Designing a minibinder against the regulatory protein RecX

The most distinctive residue of this site is a valine on a target helix, ringed by hydrophobic side chains from the first two helices of a 65-residue minibinder. The target is the regulatory protein RecX from Candidatus Glomeribacter gigasporarum, or possibly one domain of it. Every structure and binding effect here comes from a prediction model, so treat them as plausible guesses rather than measurements.

Target sequence: MSDARFAEHLVAQRAARFGVRKIIAELKQHAVDEAQLAVLSAQLRESELARARAVWQKKYGSAPKTPAERARQMRFLAMRGFEADTLHPLFKNNL

Starting binder: MEEIVELFKKMSPEEKGEFLENFKKLNELGAFIISIFMPKEEAEEKLKESKKNAEELIKALKKVS

Predicted starting complex, target first:
Amino acid sequence: MSDARFAEHLVAQRAARFGVRKIIAELKQHAVDEAQLAVLSAQLRESELARARAVWQKKYGSAPKTPAERARQMRFLAMRGFEADTLHPLFKNNL
Amino acid sequence: MEEIVELFKKMSPEEKGEFLENFKKLNELGAFIISIFMPKEEAEEKLKESKKNAEELIKALKKVS
Repeated sequence: MSDARFAEHLVAQRAARFGVRKIIAELKQHAVDEAQLAVLSAQLRESELARARAVWQKKYGSAPKTPAERARQMRFLAMRGFEADTLHPLFKNNL
Repeated sequence: MEEIVELFKKMSPEEKGEFLENFKKLNELGAFIISIFMPKEEAEEKLKESKKNAEELIKALKKVS
């Protein structure tokens, strides 16, 4: 059985709500092979900023006004699996 | 890329063939995701880059098949 079909299905269901770290972690639980994981990880990173912004827009929609609020918003997106390399630029200049 | 090539080298001939077929499907998925989440102009540039990278990787994998 090809694991690529399972991976395609899961990624399509998860990409709108989760970042690369969460999606890859879930795929590892299903014995998806390392080479496929590397390909998927690279491909998911190509859209991750845009996906993180969409999740942020749906959840919050307005920029944080205090450092504490910024940290809370970043933590939420980090818990959804978005990487620090995505979240730092997002909250620096791109909300 | 080098990491993927090294993993591919360890595969059996049957696994290599299956991986190349699956890679094409995964690359199409990646392109689809770029298309639905990025503004048109940004998506066009990213898709061009993604296609180039995928073609380069396929060439490298076939050299070690």

That valine is target V39, with the small A35 and A38 beside it. Target D33 and E34 lie toward one end of this patch, and Q43 and E46 toward the other. Each step makes one replacement in the current lead, meaning the best design so far.

1. I4F replaces a binder isoleucine in helix 1 that rests against target A38 and V39. Predicted affinity falls, and the starting design remains the current lead. The variant cannot be placed reliably on the target, so there are no contacts to explain the drop.

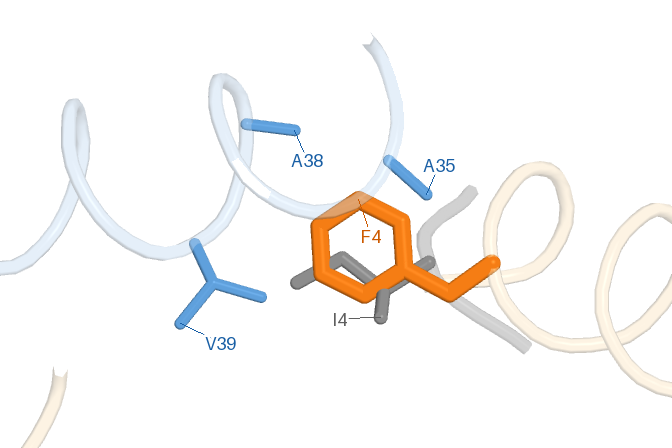
Binder I4F near target A35, A38 and V39, with the old side chain in gray, the new one in orange and target residues in blue. In every panel, a dashed line is a polar contact in that particular model; the text follows the consensus of the predictions, so the two can differ.

2. F19H changes a helix 2 phenylalanine that lies against target A35, Q36 and V39. This is predicted to boost binding, and the variant becomes the current lead. H19 touches target D33 and hydrogen bonds to it, while binder F23 picks up target A35 and Q36. The gain may come from giving the aspartate a polar partner while a neighbor covers the vacated surface.

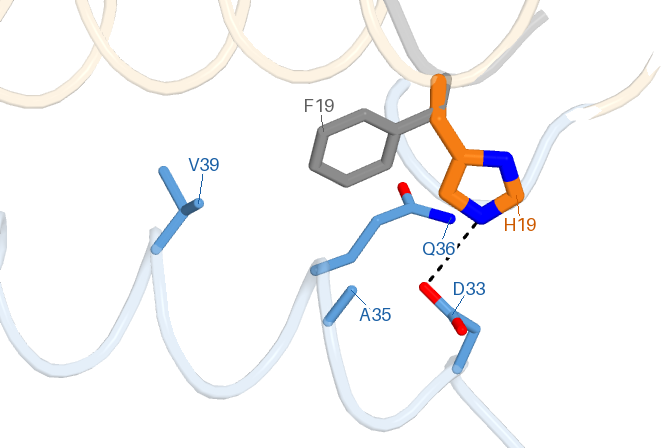
Binder F19H with target D33, A35, Q36 and V39.

3. M38E acts on a binder loop, where the methionine contacts target A50. Predicted affinity falls sharply, so M38 stays. No trustworthy pose emerges, but one possibility is that a negative charge is unwelcome near a nonpolar alanine and the acidic target E46.

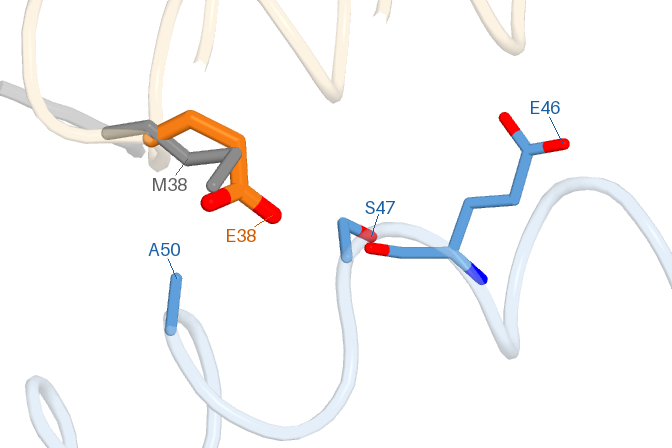
Binder M38E with target E46, S47 and A50.

4. S50K replaces a helix 3 serine that hydrogen bonds to target E46. Predicted affinity rises greatly, and K50 joins H19 in the current lead. The lysine lies along E46, forms a salt bridge with it and hydrogen bonds to target Q43. Its reach and positive charge probably account for the gain. Elsewhere, binder E3 meets target A38, while binder F23 leaves target A35 and Q36, and binder L26 also leaves Q36.

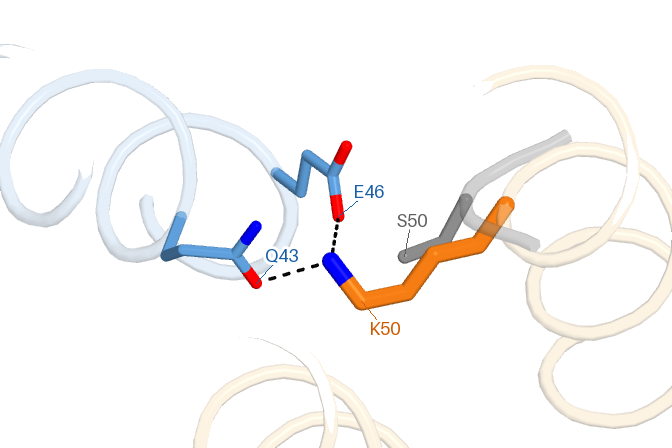
Binder S50K with target Q43 and E46.

5. H19Y swaps out the histidine bonded to target D33. The replacement is predicted to be strongly deleterious, and H19 is kept. Tyrosine sits against target A35 and V39 instead of D33. Binder N22 gains target Q36, but binder E3 and I4 lose A38, and I4 also loses V39. The larger ring seems both to give up the hydrogen bond and to displace helix 1.

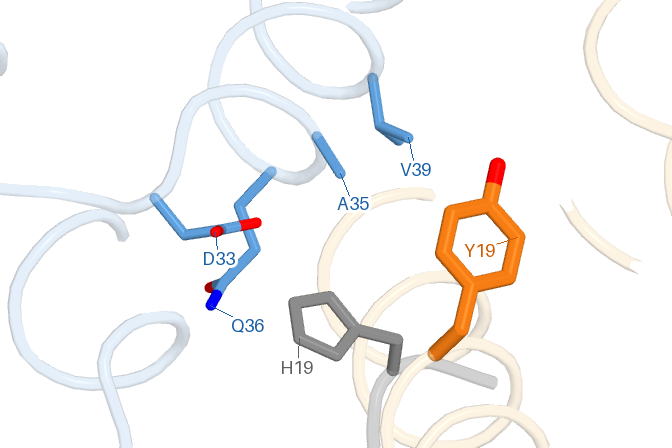
Binder H19Y with target D33, A35, Q36 and V39.

6. L7K alters a helix 1 leucine that touches target E34 and A35. It is predicted to diminish binding and is dropped. The lysine keeps both contacts, adds target A38 and forms a salt bridge with E34. Meanwhile, binder H19 moves from target D33 to A35, and binder N22 reaches target Q36. The salt bridge may not repay the cost of placing a charge against these alanines.

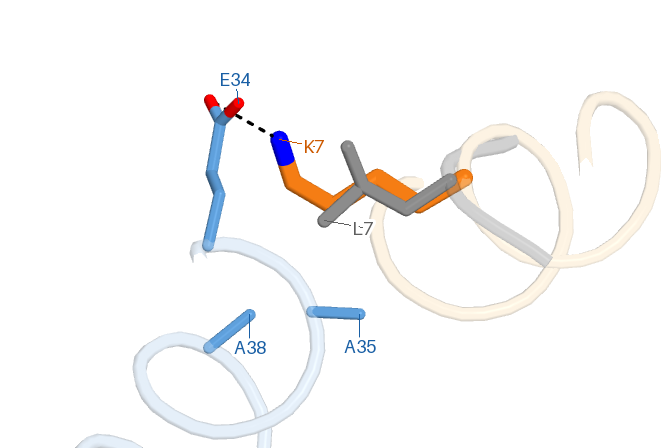
Binder L7K with target E34, A35 and A38.

7. L29D replaces a helix 2 leucine nestled against target E8 and V11. Predicted affinity falls steeply, leaving the current lead as it is. The model finds no dependable binding arrangement. Aspartate plausibly removes nonpolar cover from V11 while repelling E8.

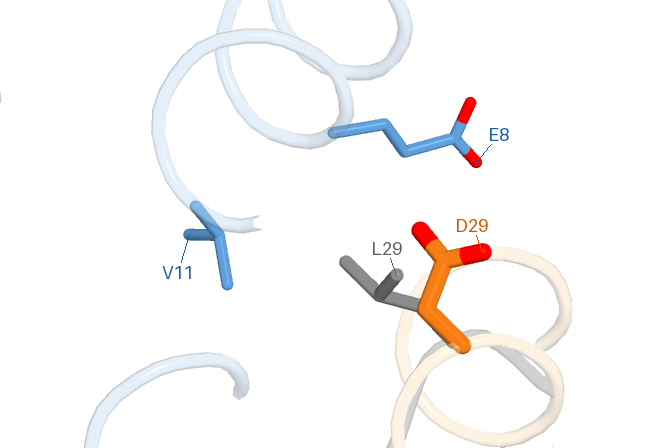
Binder L29D, laid onto the earlier design's pose, with target E8 and V11.

8. F37Y adds a hydroxyl to a helix 2 ring that contacts target A16 and R51. The change is predicted to be neutral, and F37 stays. Tyrosine holds both contacts and reaches target A54, while binder M38 loses target A50. The shared aromatic ring probably does most of the work.

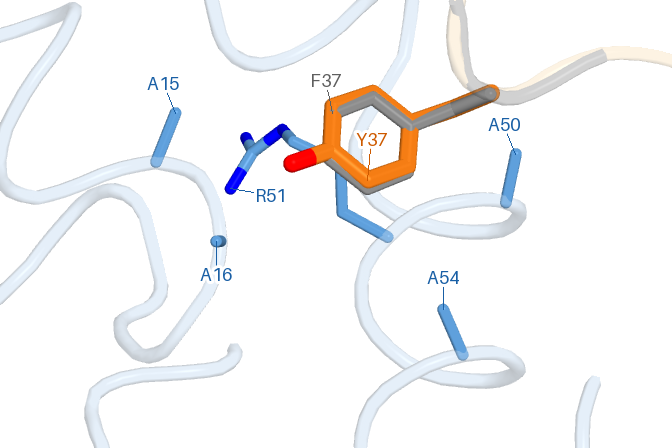
Binder F37Y with target A15, A16, A50, R51 and A54.

9. L7F puts a ring in place of the leucine beside target E34 and A35. Predicted affinity is about the same, so the current lead keeps L7. Phenylalanine retains those partners and adds target A38, but binder H19 loses its hold on target D33. The gain and loss may cancel, and losing D33 is therefore unlikely to explain step 6 by itself.

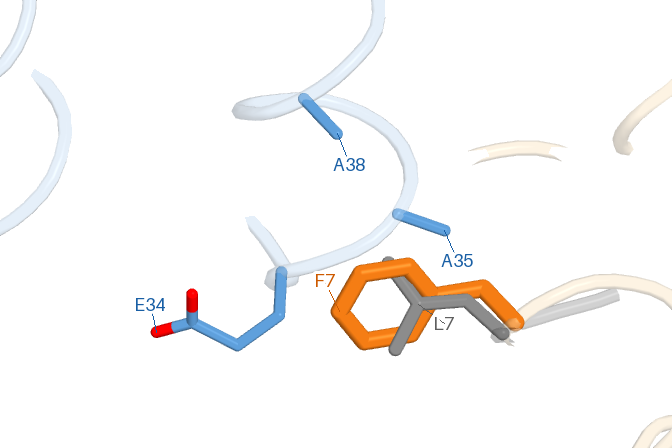
Binder L7F with target E34, A35 and A38.

10. L7W exchanges the same leucine, still against target E34 and A35, for tryptophan. This is predicted to diminish binding greatly and is not kept. W7 contacts only A35. Binder E3 and I4 come away from target A38 and the H19 hydrogen bond disappears, although binder N22 gains target Q36. Since phenylalanine is tolerated, the bigger indole likely exceeds the room available.

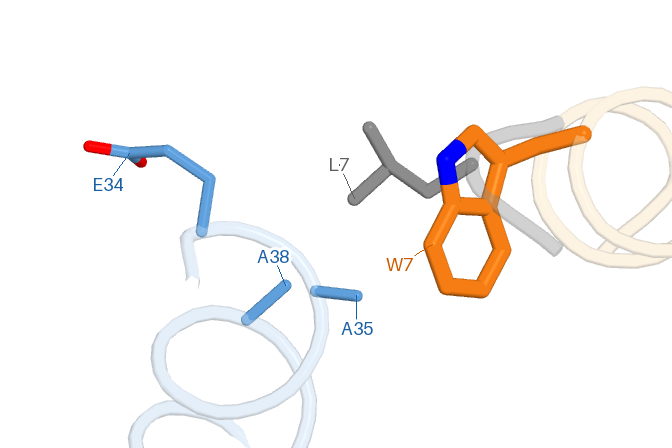
Binder L7W with target E34, A35 and A38.

11. I34A shortens a binder isoleucine in helix 2 that only grazes target E46 and S47. Predicted affinity falls a long way, and I34 is retained. The variant has no reliable pose, and such faint contacts do not explain the loss. The isoleucine may support the binder's own fold.

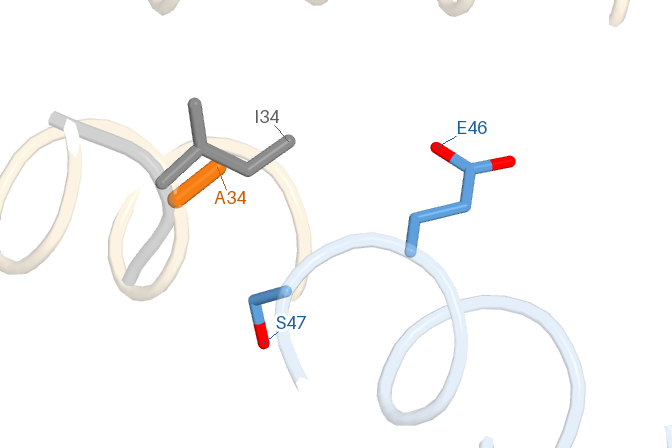
Binder I34A with target E46 and S47.

12. F23E replaces a helix 2 phenylalanine that leans on target V39. It is predicted to be highly deleterious, so F23 remains. The modelled complex is too uncertain to read, but burying a carboxylate against valine would presumably be costly.

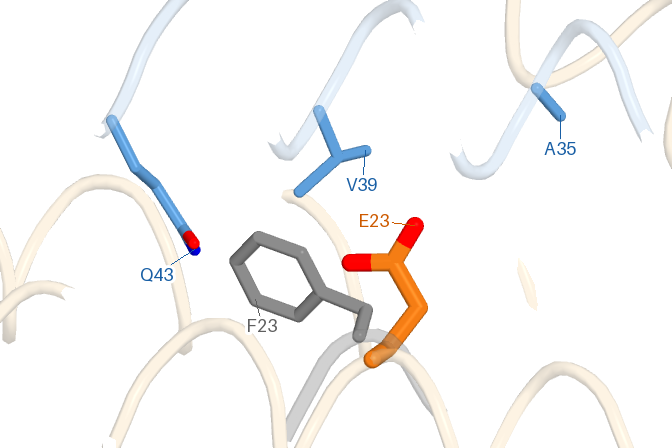
Binder F23E with target A35, V39 and Q43.

13. I4F is now made in a binder carrying H19 and K50, where the isoleucine touches target A38 and V39. It is predicted to be beneficial, and F4 enters the current lead. The ring covers target A35 and V39, and binder M1 settles onto target V39 and A42. Binder H19 sits less snugly against target D33 but keeps its hydrogen bond, and binder M38 leaves target A50. Fuller burial of V39 is a likely reason for the gain. The contrast with step 1 suggests that F19H, S50K or both allow the ring to fit.

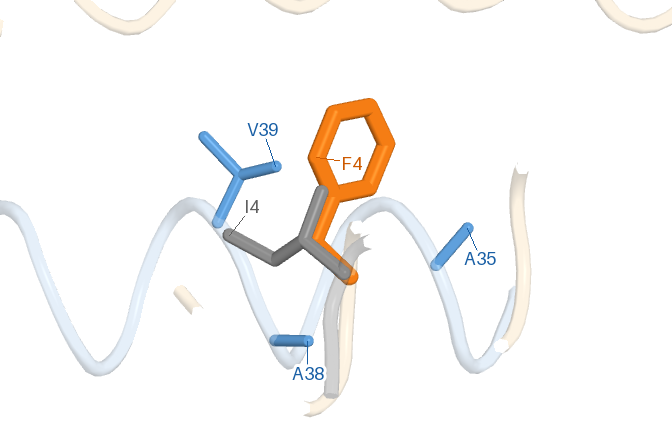
Binder I4F with target A35, A38 and V39.

14. F4L trades that ring, on target A35 and V39, for leucine. Predicted affinity falls sharply, and F4 stays. Leucine touches the same residues and binder M38 regains target A50, so the contacts do not explain the result. The broad ring may simply fill the space better.

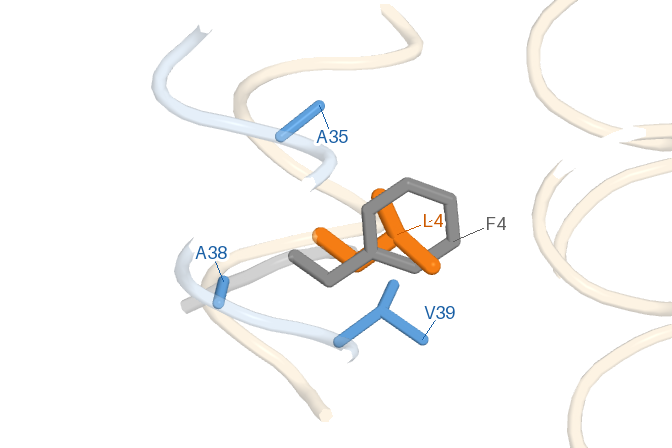
Binder F4L with target A35, A38 and V39.

15. L7I changes the branching of the side chain next to target E34 and A35. This is predicted to be neutral, and the current lead is unchanged. Isoleucine keeps both contacts, probably because it matches leucine in size and hydrophobicity.

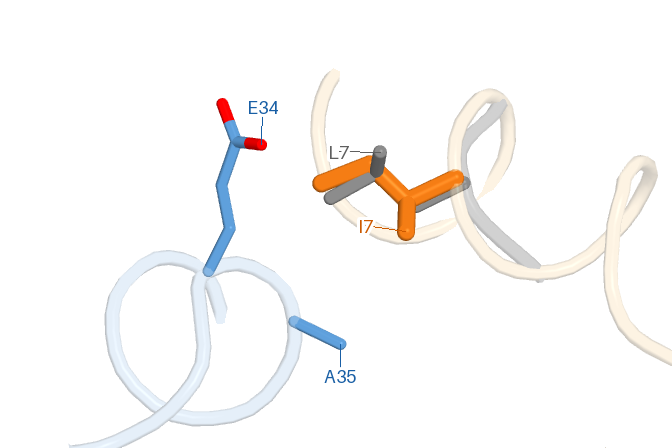
Binder L7I with target E34 and A35.

16. F4T puts threonine where phenylalanine covers target A35 and V39. It is predicted to diminish binding severely and is discarded. T4 merely brushes target A38 and V39, binder M1 loses target V39 and A42, and binder H19 loses its bond to target D33. A small polar residue seems unable to keep this end of the binder seated.

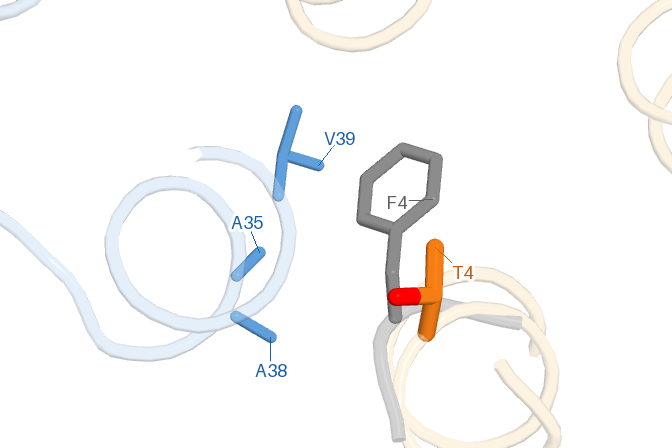
Binder F4T with target A35, A38 and V39.

17. E3D shortens a helix 1 glutamate that contacts target A38 and lies near the similarly charged target E34. Predicted affinity holds about steady, and E3 is kept. Aspartate only skims A38 and is no longer close to E34, so reduced repulsion may offset reduced contact.

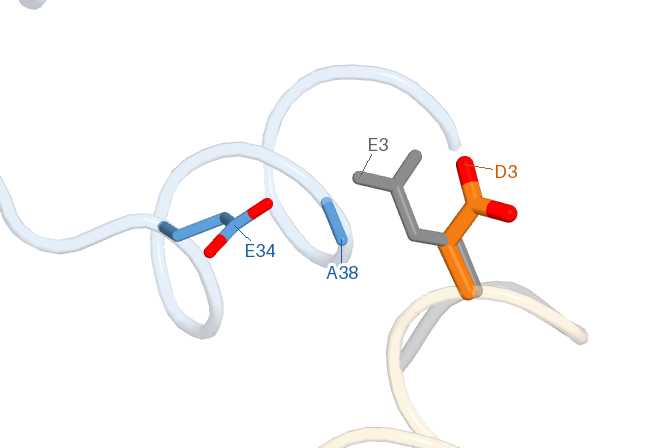
Binder E3D with target E34 and A38.

The best design overall comes from step 13 and carries I4F, F19H and S50K. It is predicted to bind far better than the starting design, with a confidently modelled interface.

Final binder: MEEFVELFKKMSPEEKGEHLENFKKLNELGAFIISIFMPKEEAEEKLKEKKKNAEELIKALKKVS

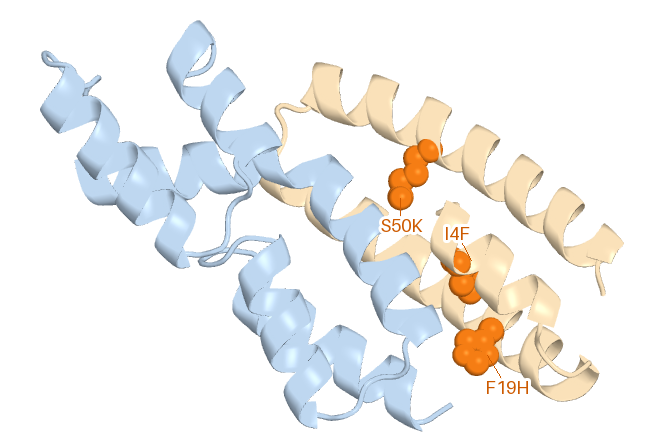
The whole final complex, with the target in pale blue, the binder in pale orange and the side chains that differ from the start as orange spheres.

So what does this target want? The predictions favor a hydrophobic center around target V39, supplied by binder M1, F4, F23 and L26. Phenylalanine is the best residue tried at binder position 4, but only in the background containing H19 and K50. Position 7 suits a nonpolar side chain such as leucine, isoleucine or phenylalanine. Further out, the predictions favor keeping binder L29 against target E8 and V11, and accept either phenylalanine or tyrosine at position 37 against target A16 and R51.

At the polar edges, they favor histidine at binder position 19 for target D33 and, above all, lysine at position 50 for target Q43 and E46. They argue against acidic residues at binder positions 23, 29 and 38, lysine or tryptophan at 7, tyrosine at 19, and leucine or threonine at 4. They also disfavor trimming binder I34 to alanine, however little it touches the target.